# Shaping an antibody against an Hfq-related protein

Our target is an Hfq-related domain-containing protein from Gloeobacterales, possibly just one domain of it.

Target sequence: MSPLDLSLPSTRYLQTLIRDQVPVQLTTLTGENLNGRLRWQDGECLCLACGDGEILLWRSAVATVRPRIA

The site combines strands and loops. On the target, it takes in P23 and Q25, the stretches E32 to R37 and A49 to G53, and the tail from R66 to A70. Our binder is an antibody Fv with a heavy chain (HC) and a light chain (LC), each numbered sequentially.

Starting design: VH: QVQLQQPGAELVMPGASVKLSCKASGYTFTSYYMHWVKQRPGEGLEWIGEINTRDGYTNDNQKFKGKATLTVDKSSSTAYMQLSSLTSEDSAVYYCAREMSPKELSYAMDYWGQGTSVTVSS VL: DIQMTQSPSSLSASLGGKVTITCKASQDINKYLAWYQHKPGKGPRLLIHYASRLQPGIPSRFSGSGSGRDYSFSISNLEPVDIATYYCLQSKSNSTFGAGTKLELK

Backbone model:
């Protein structure tokens, strides 16, 4: 398991989304669009809080993470 | 007061295109997604797609790819949907609807326009 | 694609009675489920979101519940103004309406 690398701008950006509990739309490489909020991240994964549940996504399977609005 | 104003009716020729408008007022337009919904006579509601009003990013129902194109004009707080290559299957009422505030932790549509009735004549 | 199966397609009930409408999703939608009332000539009206949260201004005789794939919507103490078509909507992945339930009074 790779450690979380806070020197990366992408990791820092994702961390701000987590800290501020920003609603996001996450698109997977298979084309699925998911609405939720990022709960945590580590070196390999993002955890998306999706309603009353959670979805663990490997970074390699994620195409985009978009703030759902400003 | 949140309002979404749509023209009441459009009469159009087969094969033509039409651009439907949805003028928003009473809130900050660029802070909320906008949705478009179709209803044919005697049928249920059908989701067409959504647009991020800040940057224009869209997610569309695959059924409407090539048929419906969603855009916005931020300066006039107006959302648009263009319907192309019109046929009788496109005769329907078309609604615009605002997505709820992100604070609600929900993605439901809370305010709706009254709809535009599109009739494709022969 | 998430499909929504709404039942029944129509209902007939008496004033003052109670009705229940259901929606079943093709996969877990994690309470991303809303209920709408639609009357001819008007835009739909949001009643309930996140499965059970009542919109401000909606009477408490409207209620919703459910989780996972299975969701229910009920109207108690039916009034003439409740004559309408009711739709569920999932919003976990894009949006999908149920087919609708037409409510009539006896």
């Amino acid at each position: 398991m790779s450690p979380l690398d806070l020197s990366l701008p992408s990791t820092r950006y994702l961390q701000t989304l987590i800290r501020d509990q920003v609603p996001v739309q996450l698109t997977t490489l298979t084309g699925e669009n998911l609405n939720g909020r990022l709960r945590w991240q580590d070196g390999e994964c993002l955890c998306l809080a999706c309603g009353d549940g959670e979805i663990l996504l490997w970074r390699s399977a994620v195409a985009t993470v978009r703030p759902r609005i400003a | 007061q949140v309002q979404l104003q749509q023209p009441g009716a459009e009469l159009v020729m087969p094969g033509a295109s039409v651009k439907l408008s949805c003028k928003a007022s009473g809130y900050t337009f660029t802070s909320y997604y906008m949705h478009w919904v179709k209803q044919r006579p005697g049928e249920g509601l059908e989701w067409i797609g959504e647009i991020n009003t800040r940057d224009g990013y869209t997610n569309d129902n695959q059924k409407f790819k090539g048929k419906a194109t969603l855009t916005v004009d931020k300066s006039s707080s107006t959302a648009y949907m263009q319907l192309s290559s019109l046929t009788s299957e496109d005769s329907a009422v078309y609604y615009c609807a605002r997505e709820m505030s992100p604070k609600e932790l929900s993605y439901a549509m809370d305010y709706w326009g009254q709809g535009t009735s599109v009739t494709v004549s022969s | 694609d998430i499909q929504m199966t709404q039942s029944p397609s129509s209902l007939s009930a008496s004033l003052g009675g109670k009705v229940t409408i259901t929606c079943k999703a093709s996969q877990d939608i994690n309470k991303y489920l809303a209920w709408y009332q639609h009357k001819p000539g008007k835009g739909p009206r949001l009643l309930i979101h996140y499965a059970s949260r009542l919109q401000p201004g909606i009477p408490s005789r409207f209620s919703g519940s459910g989780s996972g794939r299975d969701y229910s919507f009920s109207i108690s103490n039916l009034e003439p103004v409740d004559i309408a078509t009711y739709y569920c909507l999932q919003s976990k992945s894009n949006s999908t309406f149920g087919a609708g339930t037409k409510l009539e009074l006896k």

Residues labelled HC or LC are the antibody's, and all others are the target's. Nothing here is measured: every structure and binding effect is a computational prediction.

## 1. LC Y32→A and LC N94→P

We begin with two light-chain loops. LC Y32, in CDR-L1, rests against C50 and G51 and hydrogen-bonds to the backbone of N35 and G51. LC N94, in CDR-L3, hydrogen-bonds to N33.

From what the model says, the pair likely diminishes binding greatly. The variant cannot be placed reliably on the target. Both side chains lose their hydrogen-bonding groups, and proline restricts the backbone, so either mutation could be responsible.

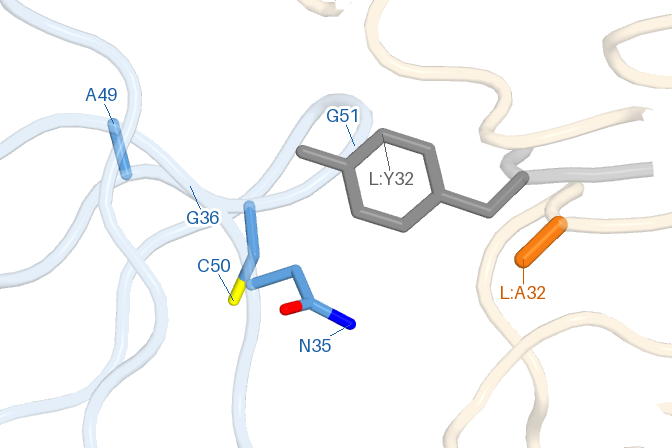
LC Y32→A near N35, C50 and G51, with the old side chain gray, the new one orange and the target blue. Throughout, dashed lines are the polar contacts of just the one model drawn; the text goes by what most predictions agree on, which may be fewer bonds.

## 2. LC K92→L

LC K92, in CDR-L3, pairs its backbone with that of N35 and leans on C50.

Our predicted summary is a neutral change, so we stay with the starting design. Leucine keeps both interactions, which suggests that lysine's charge contributes little here.

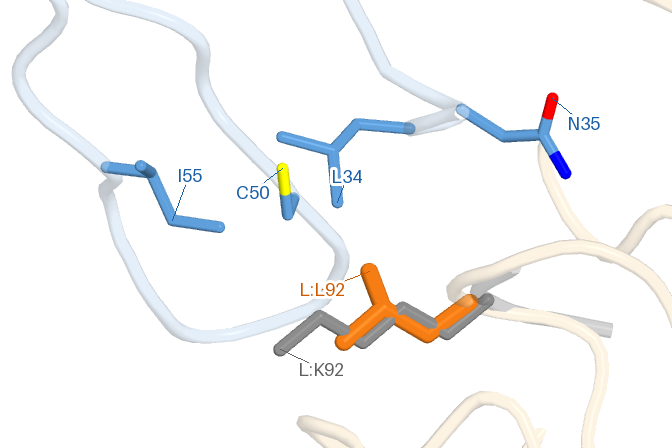
LC K92→L beside L34, N35 and C50.

## 3. LC K31→M

LC K31, in CDR-L1, lies against D52 and forms a salt bridge with it.

Predicted binding is preserved, and we leave the mutation behind. Methionine keeps the contact without the charge, so this salt bridge appears dispensable.

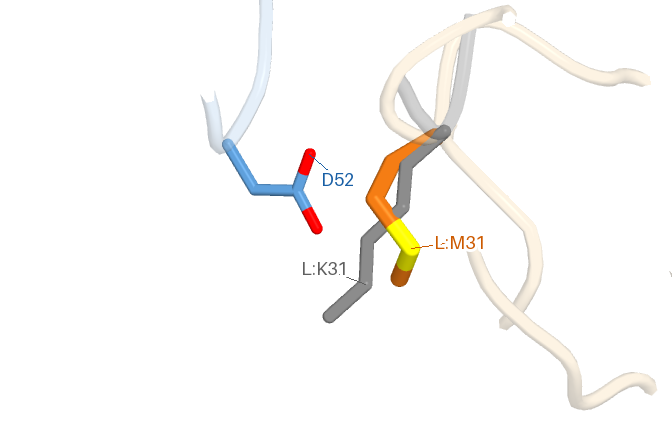
LC K31→M beside D52.

## 4. LC Y32→A and LC S91→K

We again remove the tyrosine that touches N35, C50 and G51. We also replace LC S91, whose backbone hydrogen-bonds to N35.

This is likely on par with the best design so far, which stays. The alanine makes no lasting contact, while the lysine keeps the backbone bond but sits near the positive R68. The contacts don't explain this tolerance. It casts suspicion on the proline in round 1, although the lysine may be compensating here.

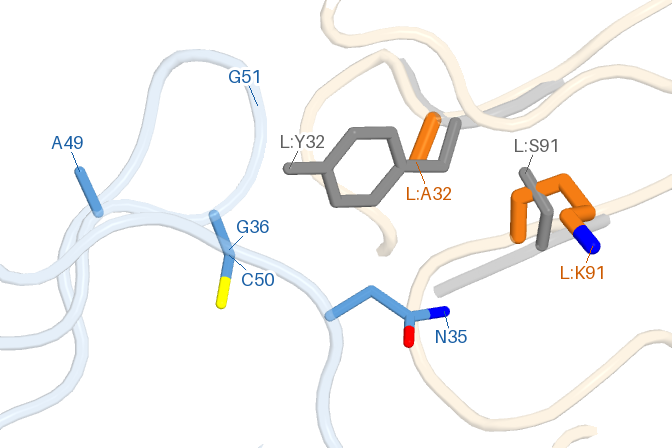
LC Y32→A and LC S91→K, with N35, C50 and G51.

## 5. HC R54→Y and HC P102→F

Now to the heavy chain. HC R54, in CDR-H2, touches A70, and HC P102, in CDR-H3, touches P23.

The predicted effect on binding is a large reduction, and no dependable bound arrangement emerges. The aromatic rings may not fit, or CDR-H3 may need its proline for shape. We cannot separate these possibilities.

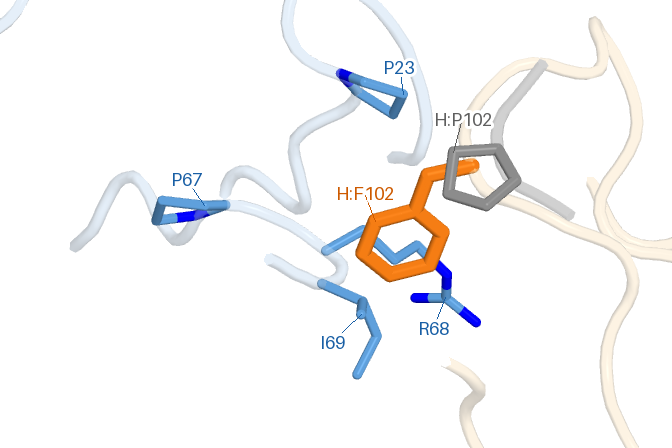
HC P102→F laid onto the earlier design's pose, near P23, R68 and I69.

## 6. HC S31→K and HC Y107→F

HC S31, in CDR-H1, has no lasting contact with the target. HC Y107, in CDR-H3, sits against N35 and R68.

The computed binding verdict is improved, and we carry both mutations forward. The lysine still makes no lasting contact. The phenylalanine adds P23 and G36 to its neighbours, though HC N59 loses a hydrogen bond to Q25. Dropping the hydroxyl may let the ring settle more snugly, but neither mutation is tested alone.

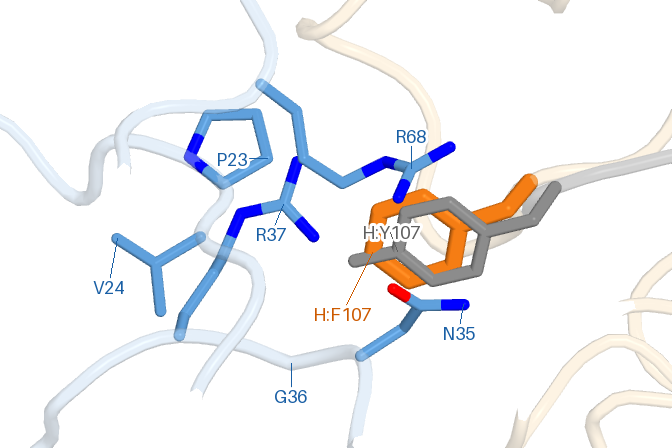
HC Y107→F among P23, N35, G36 and R68.

## 7. LC N30→L

LC N30, in CDR-L1, lies against C50 and G51 and shares a backbone hydrogen bond with D52.

The model says this mutation likely weakens binding severely, and it finds no convincing placement for the antibody. Leucine is similar in size but cannot hydrogen-bond through its side chain. This target loop probably favors asparagine's neutral, polar amide.

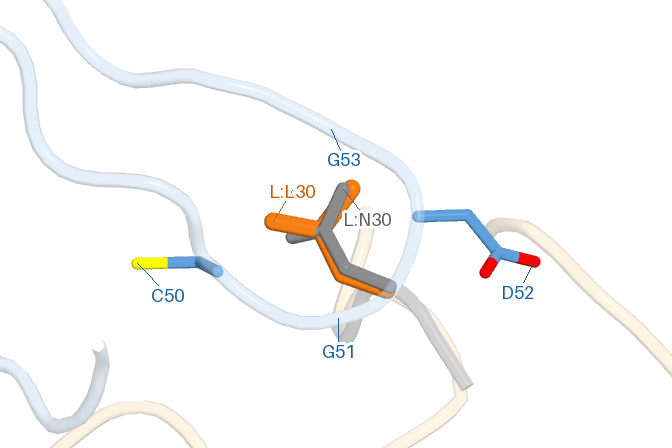
LC N30→L beside C50, G51 and D52.

## 8. HC L105→D

HC L105, in CDR-H3, only grazes R37.

In summary, the prediction is a neutral change, and we do not adopt it. Aspartate does form a salt bridge with R37. Perhaps the cost of drawing water away from both charges cancels the attraction.

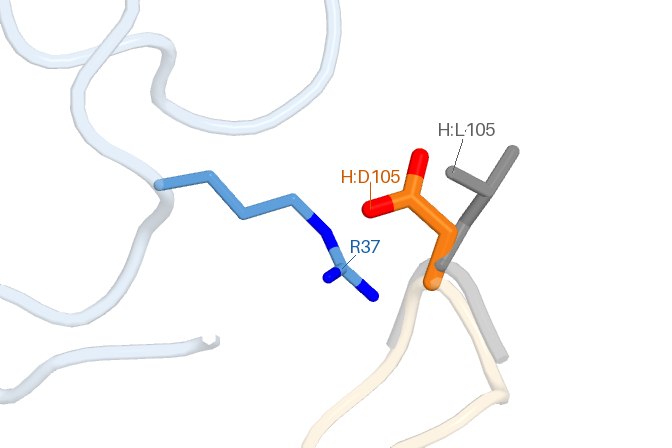
HC L105→D beside R37.

## 9. HC E104→W

Next door, HC E104 hydrogen-bonds to R37 through its backbone.

Predicted binding is impaired. Tryptophan makes no lasting target contact, and the backbone bond disappears. A side chain can evidently matter even when the backbone makes the contact, perhaps by influencing the loop's shape.

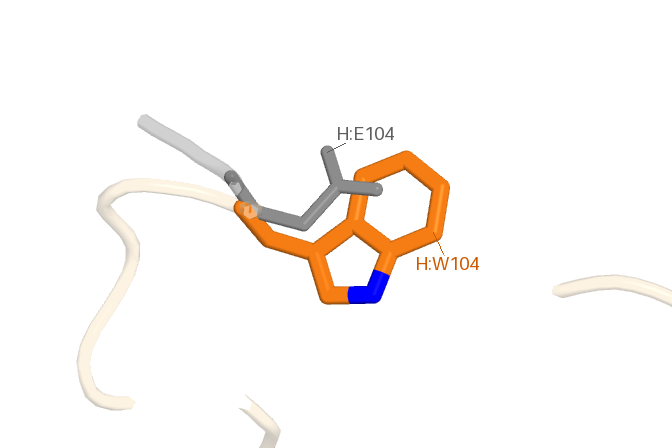
HC E104→W, with no target residue close enough to draw.

## 10. LC N30→D, LC S91→M and LC S93→R

LC N30 contacts the loop from C50 to D52. In CDR-L3, the LC S91 backbone bonds to N35, and LC S93 bonds to the backbone of N33.

This is likely a far poorer binder than the best design so far. The methionine keeps its backbone bond, and the arginine touches L34 and forms a salt bridge with E32. However, the aspartate loses the bond to D52, and LC Y50 and LC N94 lose hydrogen bonds too. The new salt bridge apparently cannot offset that disruption.

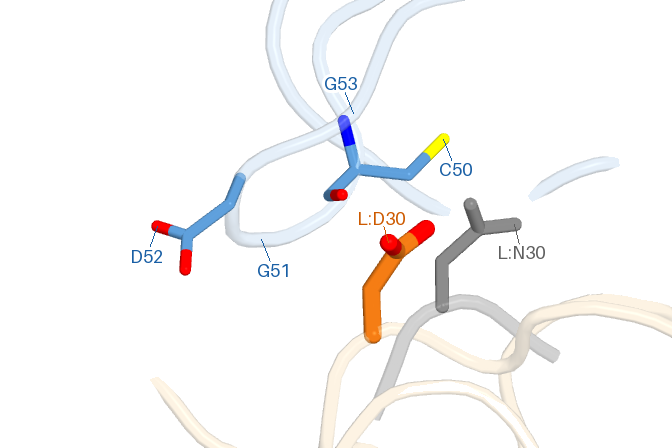
LC N30→D beside C50, G51 and D52.

## 11. HC Y33→I, HC L105→D and LC K92→L

HC Y33, in CDR-H1, rests on R68. HC L105 brushes R37, and LC K92 touches C50 and pairs with the N35 backbone.

Judged against the best design so far, the predicted effect is an improvement, and we keep all three. The isoleucine contacts I69 as well as R68, and the aspartate forms a salt bridge with R37. The leucine keeps the old contacts and adds L34. The last two mutations look neutral alone, so the gain may come from the isoleucine's hydrophobic contact or from the combination.

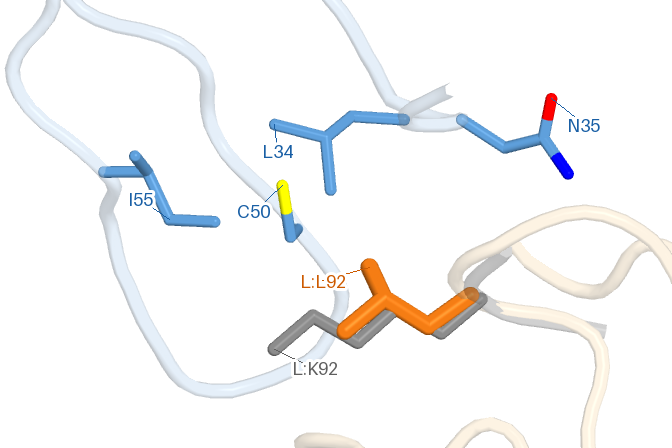
LC K92→L among L34, N35, C50 and I55.

## 12. HC Y32→R and LC N30→D

HC Y32, in CDR-H1, just reaches I69. LC N30 now hydrogen-bonds to the backbones of both C50 and D52.

Our computed verdict is that binding worsens. The arginine also just reaches I69. The aspartate keeps the D52 backbone bond, loses the C50 bond and brings a negative charge close to D52. Repulsion is a plausible cause, though the arginine may contribute, and HC E50 also loses its bond to Q25.

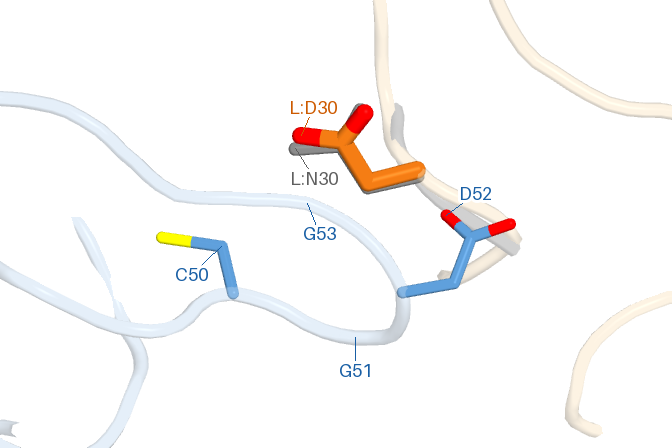
LC N30→D near C50, D52 and G53.

## 13. HC E99→Q, LC N30→L and LC S91→R

HC E99, in CDR-H3, forms a salt bridge with R68. LC N30 bonds to C50 and D52, and the LC S91 backbone bonds to N35.

According to the model, these mutations likely diminish binding sharply. The glutamine offers R68 only a hydrogen bond, and the arginine keeps its backbone bond but adds positive charge near R68. The leucine trades its hydrogen bonds for contact with C50 and I55. Given round 7, it could account for the loss by itself.

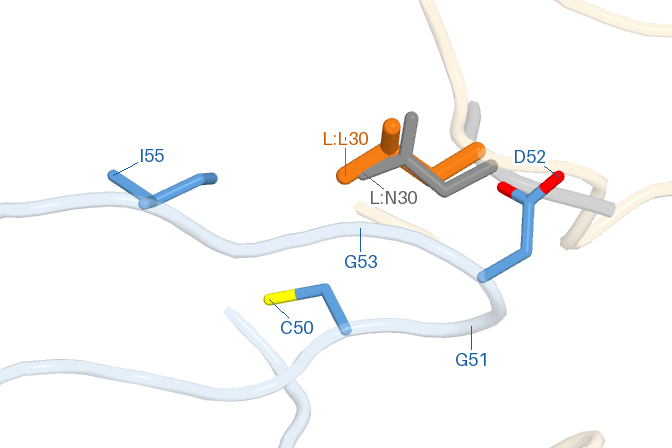
LC N30→L near C50, D52 and I55.

## 14. HC K31→I

HC K31, introduced in round 6, makes glancing contact with I69.

The predicted summary is a neutral change, and lysine stays. Isoleucine touches I69 just as lightly, so this position probably lies too far out for its chemistry to matter much.

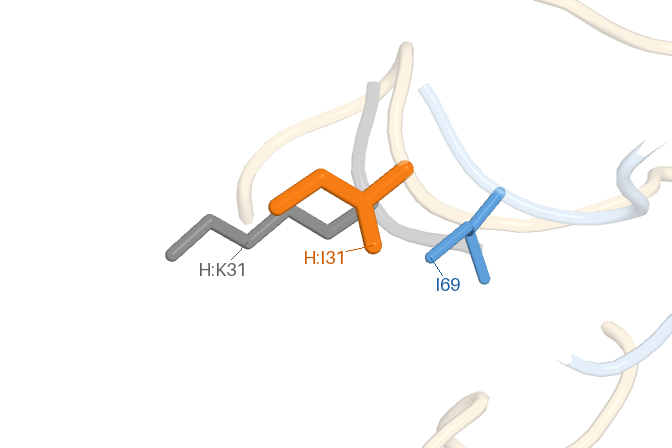
HC K31→I near I69.

## 15. HC E50→Q, HC F107→L and LC Y50→S

HC E50, in CDR-H2, hydrogen-bonds to Q25 and forms a salt bridge with R68. HC F107 touches N35, G36 and R68. LC Y50, in CDR-L2, lies on G51 and bonds to the D52 backbone.

Modelled binding is badly impaired. The glutamine merely skims Q25, the leucine loses G36, and the serine has no lasting contact. LC S91 and LC L92 also lose their backbone bonds to N35. Several supports go together, so we cannot single one out.

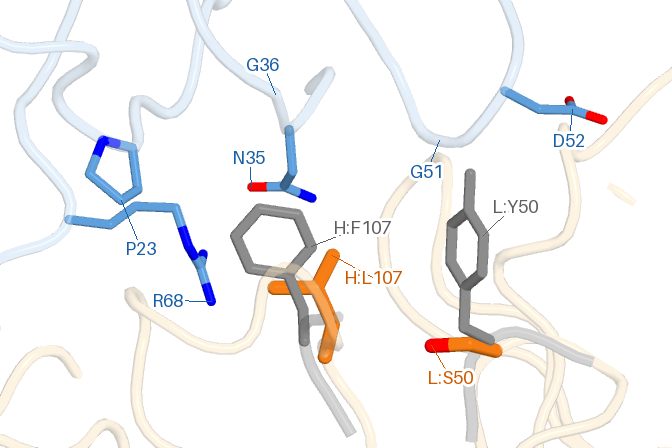
HC F107→L and LC Y50→S, with N35, G36, G51, D52 and R68.

## 16. HC Y57→W and LC L92→T

HC Y57, in CDR-H2, lies against R66. LC L92 touches L34 and C50 and pairs with the N35 backbone.

The result is likely a poorer binder than the best design so far. Tryptophan adds contact with Q25. Threonine keeps the backbone bond but loses L34 and C50, and LC S93 loses its bond to N33. LC position 92 may need a longer side chain, as both lysine and leucine provide, though the tryptophan could share the blame.

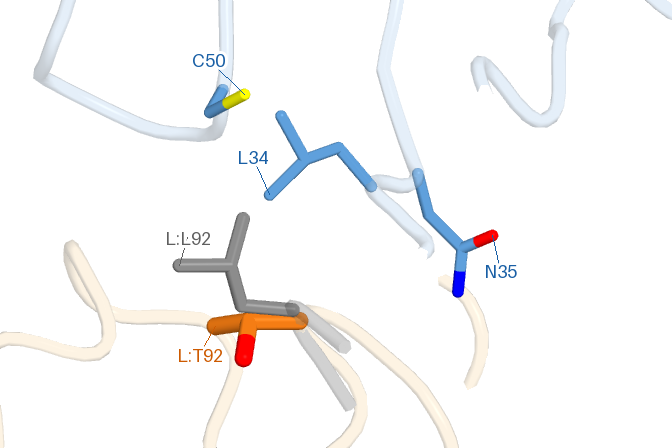
LC L92→T beside L34, N35 and C50.

## 17. HC E50→P and LC S91→P

HC E50 engages Q25 and R68, while the LC S91 backbone bonds to N35.

The computed effect on binding is a steep reduction. The light-chain proline keeps its backbone bond, but the heavy-chain proline loses R68 and scarcely reaches Q25. As in round 15, the lost salt bridge is a likely contributor. Either proline may also strain the backbone.

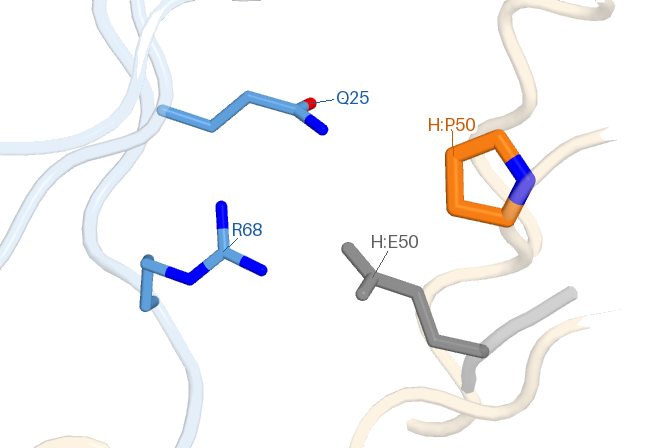
HC E50→P near Q25 and R68.

## 18. HC E99→D

This mutation shortens HC E99, a salt-bridge partner of R68, by one carbon.

The predicted binding verdict is improved, and we keep it. The salt bridge survives, and HC F107 regains contact with P23. HC S101 now touches P23 and makes a backbone bond to R37, while HC P102 loses one. The shorter acid probably lets CDR-H3 settle more favorably around R68.

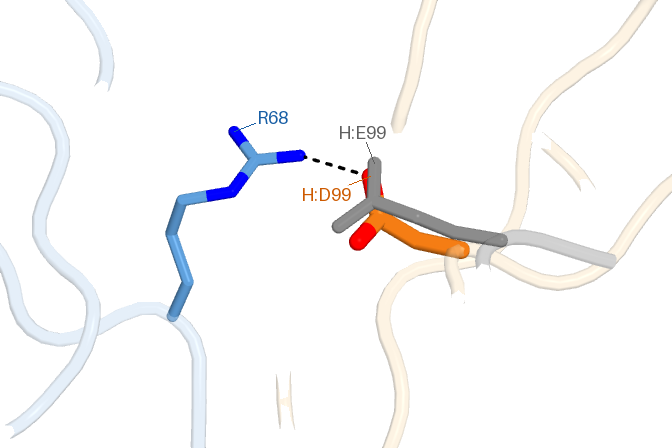
HC E99→D beside R68.

## What this target wants

The best design overall carries HC S31→K, HC Y33→I, HC E99→D, HC L105→D, HC Y107→F and LC K92→L. It is predicted to bind far better than the starting design, with a confidently modelled interface.

Final design: VH: QVQLQQPGAELVMPGASVKLSCKASGYTFTKYIMHWVKQRPGEGLEWIGEINTRDGYTNDNQKFKGKATLTVDKSSSTAYMQLSSLTSEDSAVYYCARDMSPKEDSFAMDYWGQGTSVTVSS VL: DIQMTQSPSSLSASLGGKVTITCKASQDINKYLAWYQHKPGKGPRLLIHYASRLQPGIPSRFSGSGSGRDYSFSISNLEPVDIATYYCLQSLSNSTFGAGTKLELK

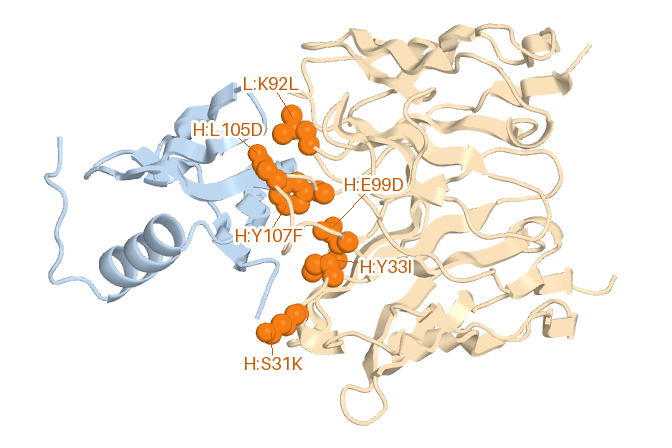
The final complex, with the target pale blue, the antibody pale orange and the mutated side chains as orange spheres.

The predictions favor two acids meeting R68: HC E50 and, preferably, aspartate at HC position 99. Around that arginine they favor hydrophobic contact from HC I33 and HC F107, though both arrive with other mutations.

On the light chain, they favor asparagine at LC position 30, facing the loop from C50 to D52. CDR-L3 holds N33 and N35 through hydrogen bonds, with a side chain at LC position 92 long enough to reach C50. There is more latitude at HC positions 31 and 105 and LC position 31.

The predictions argue most directly against leucine at LC position 30 and tryptophan at HC position 104. With less certainty, they discourage an acid beside D52, removing either acid from R68, and prolines at HC position 50 or in CDR-L3. An extra salt bridge alone need not help, so look first to preserve the hydrogen bonds along the target's backbone.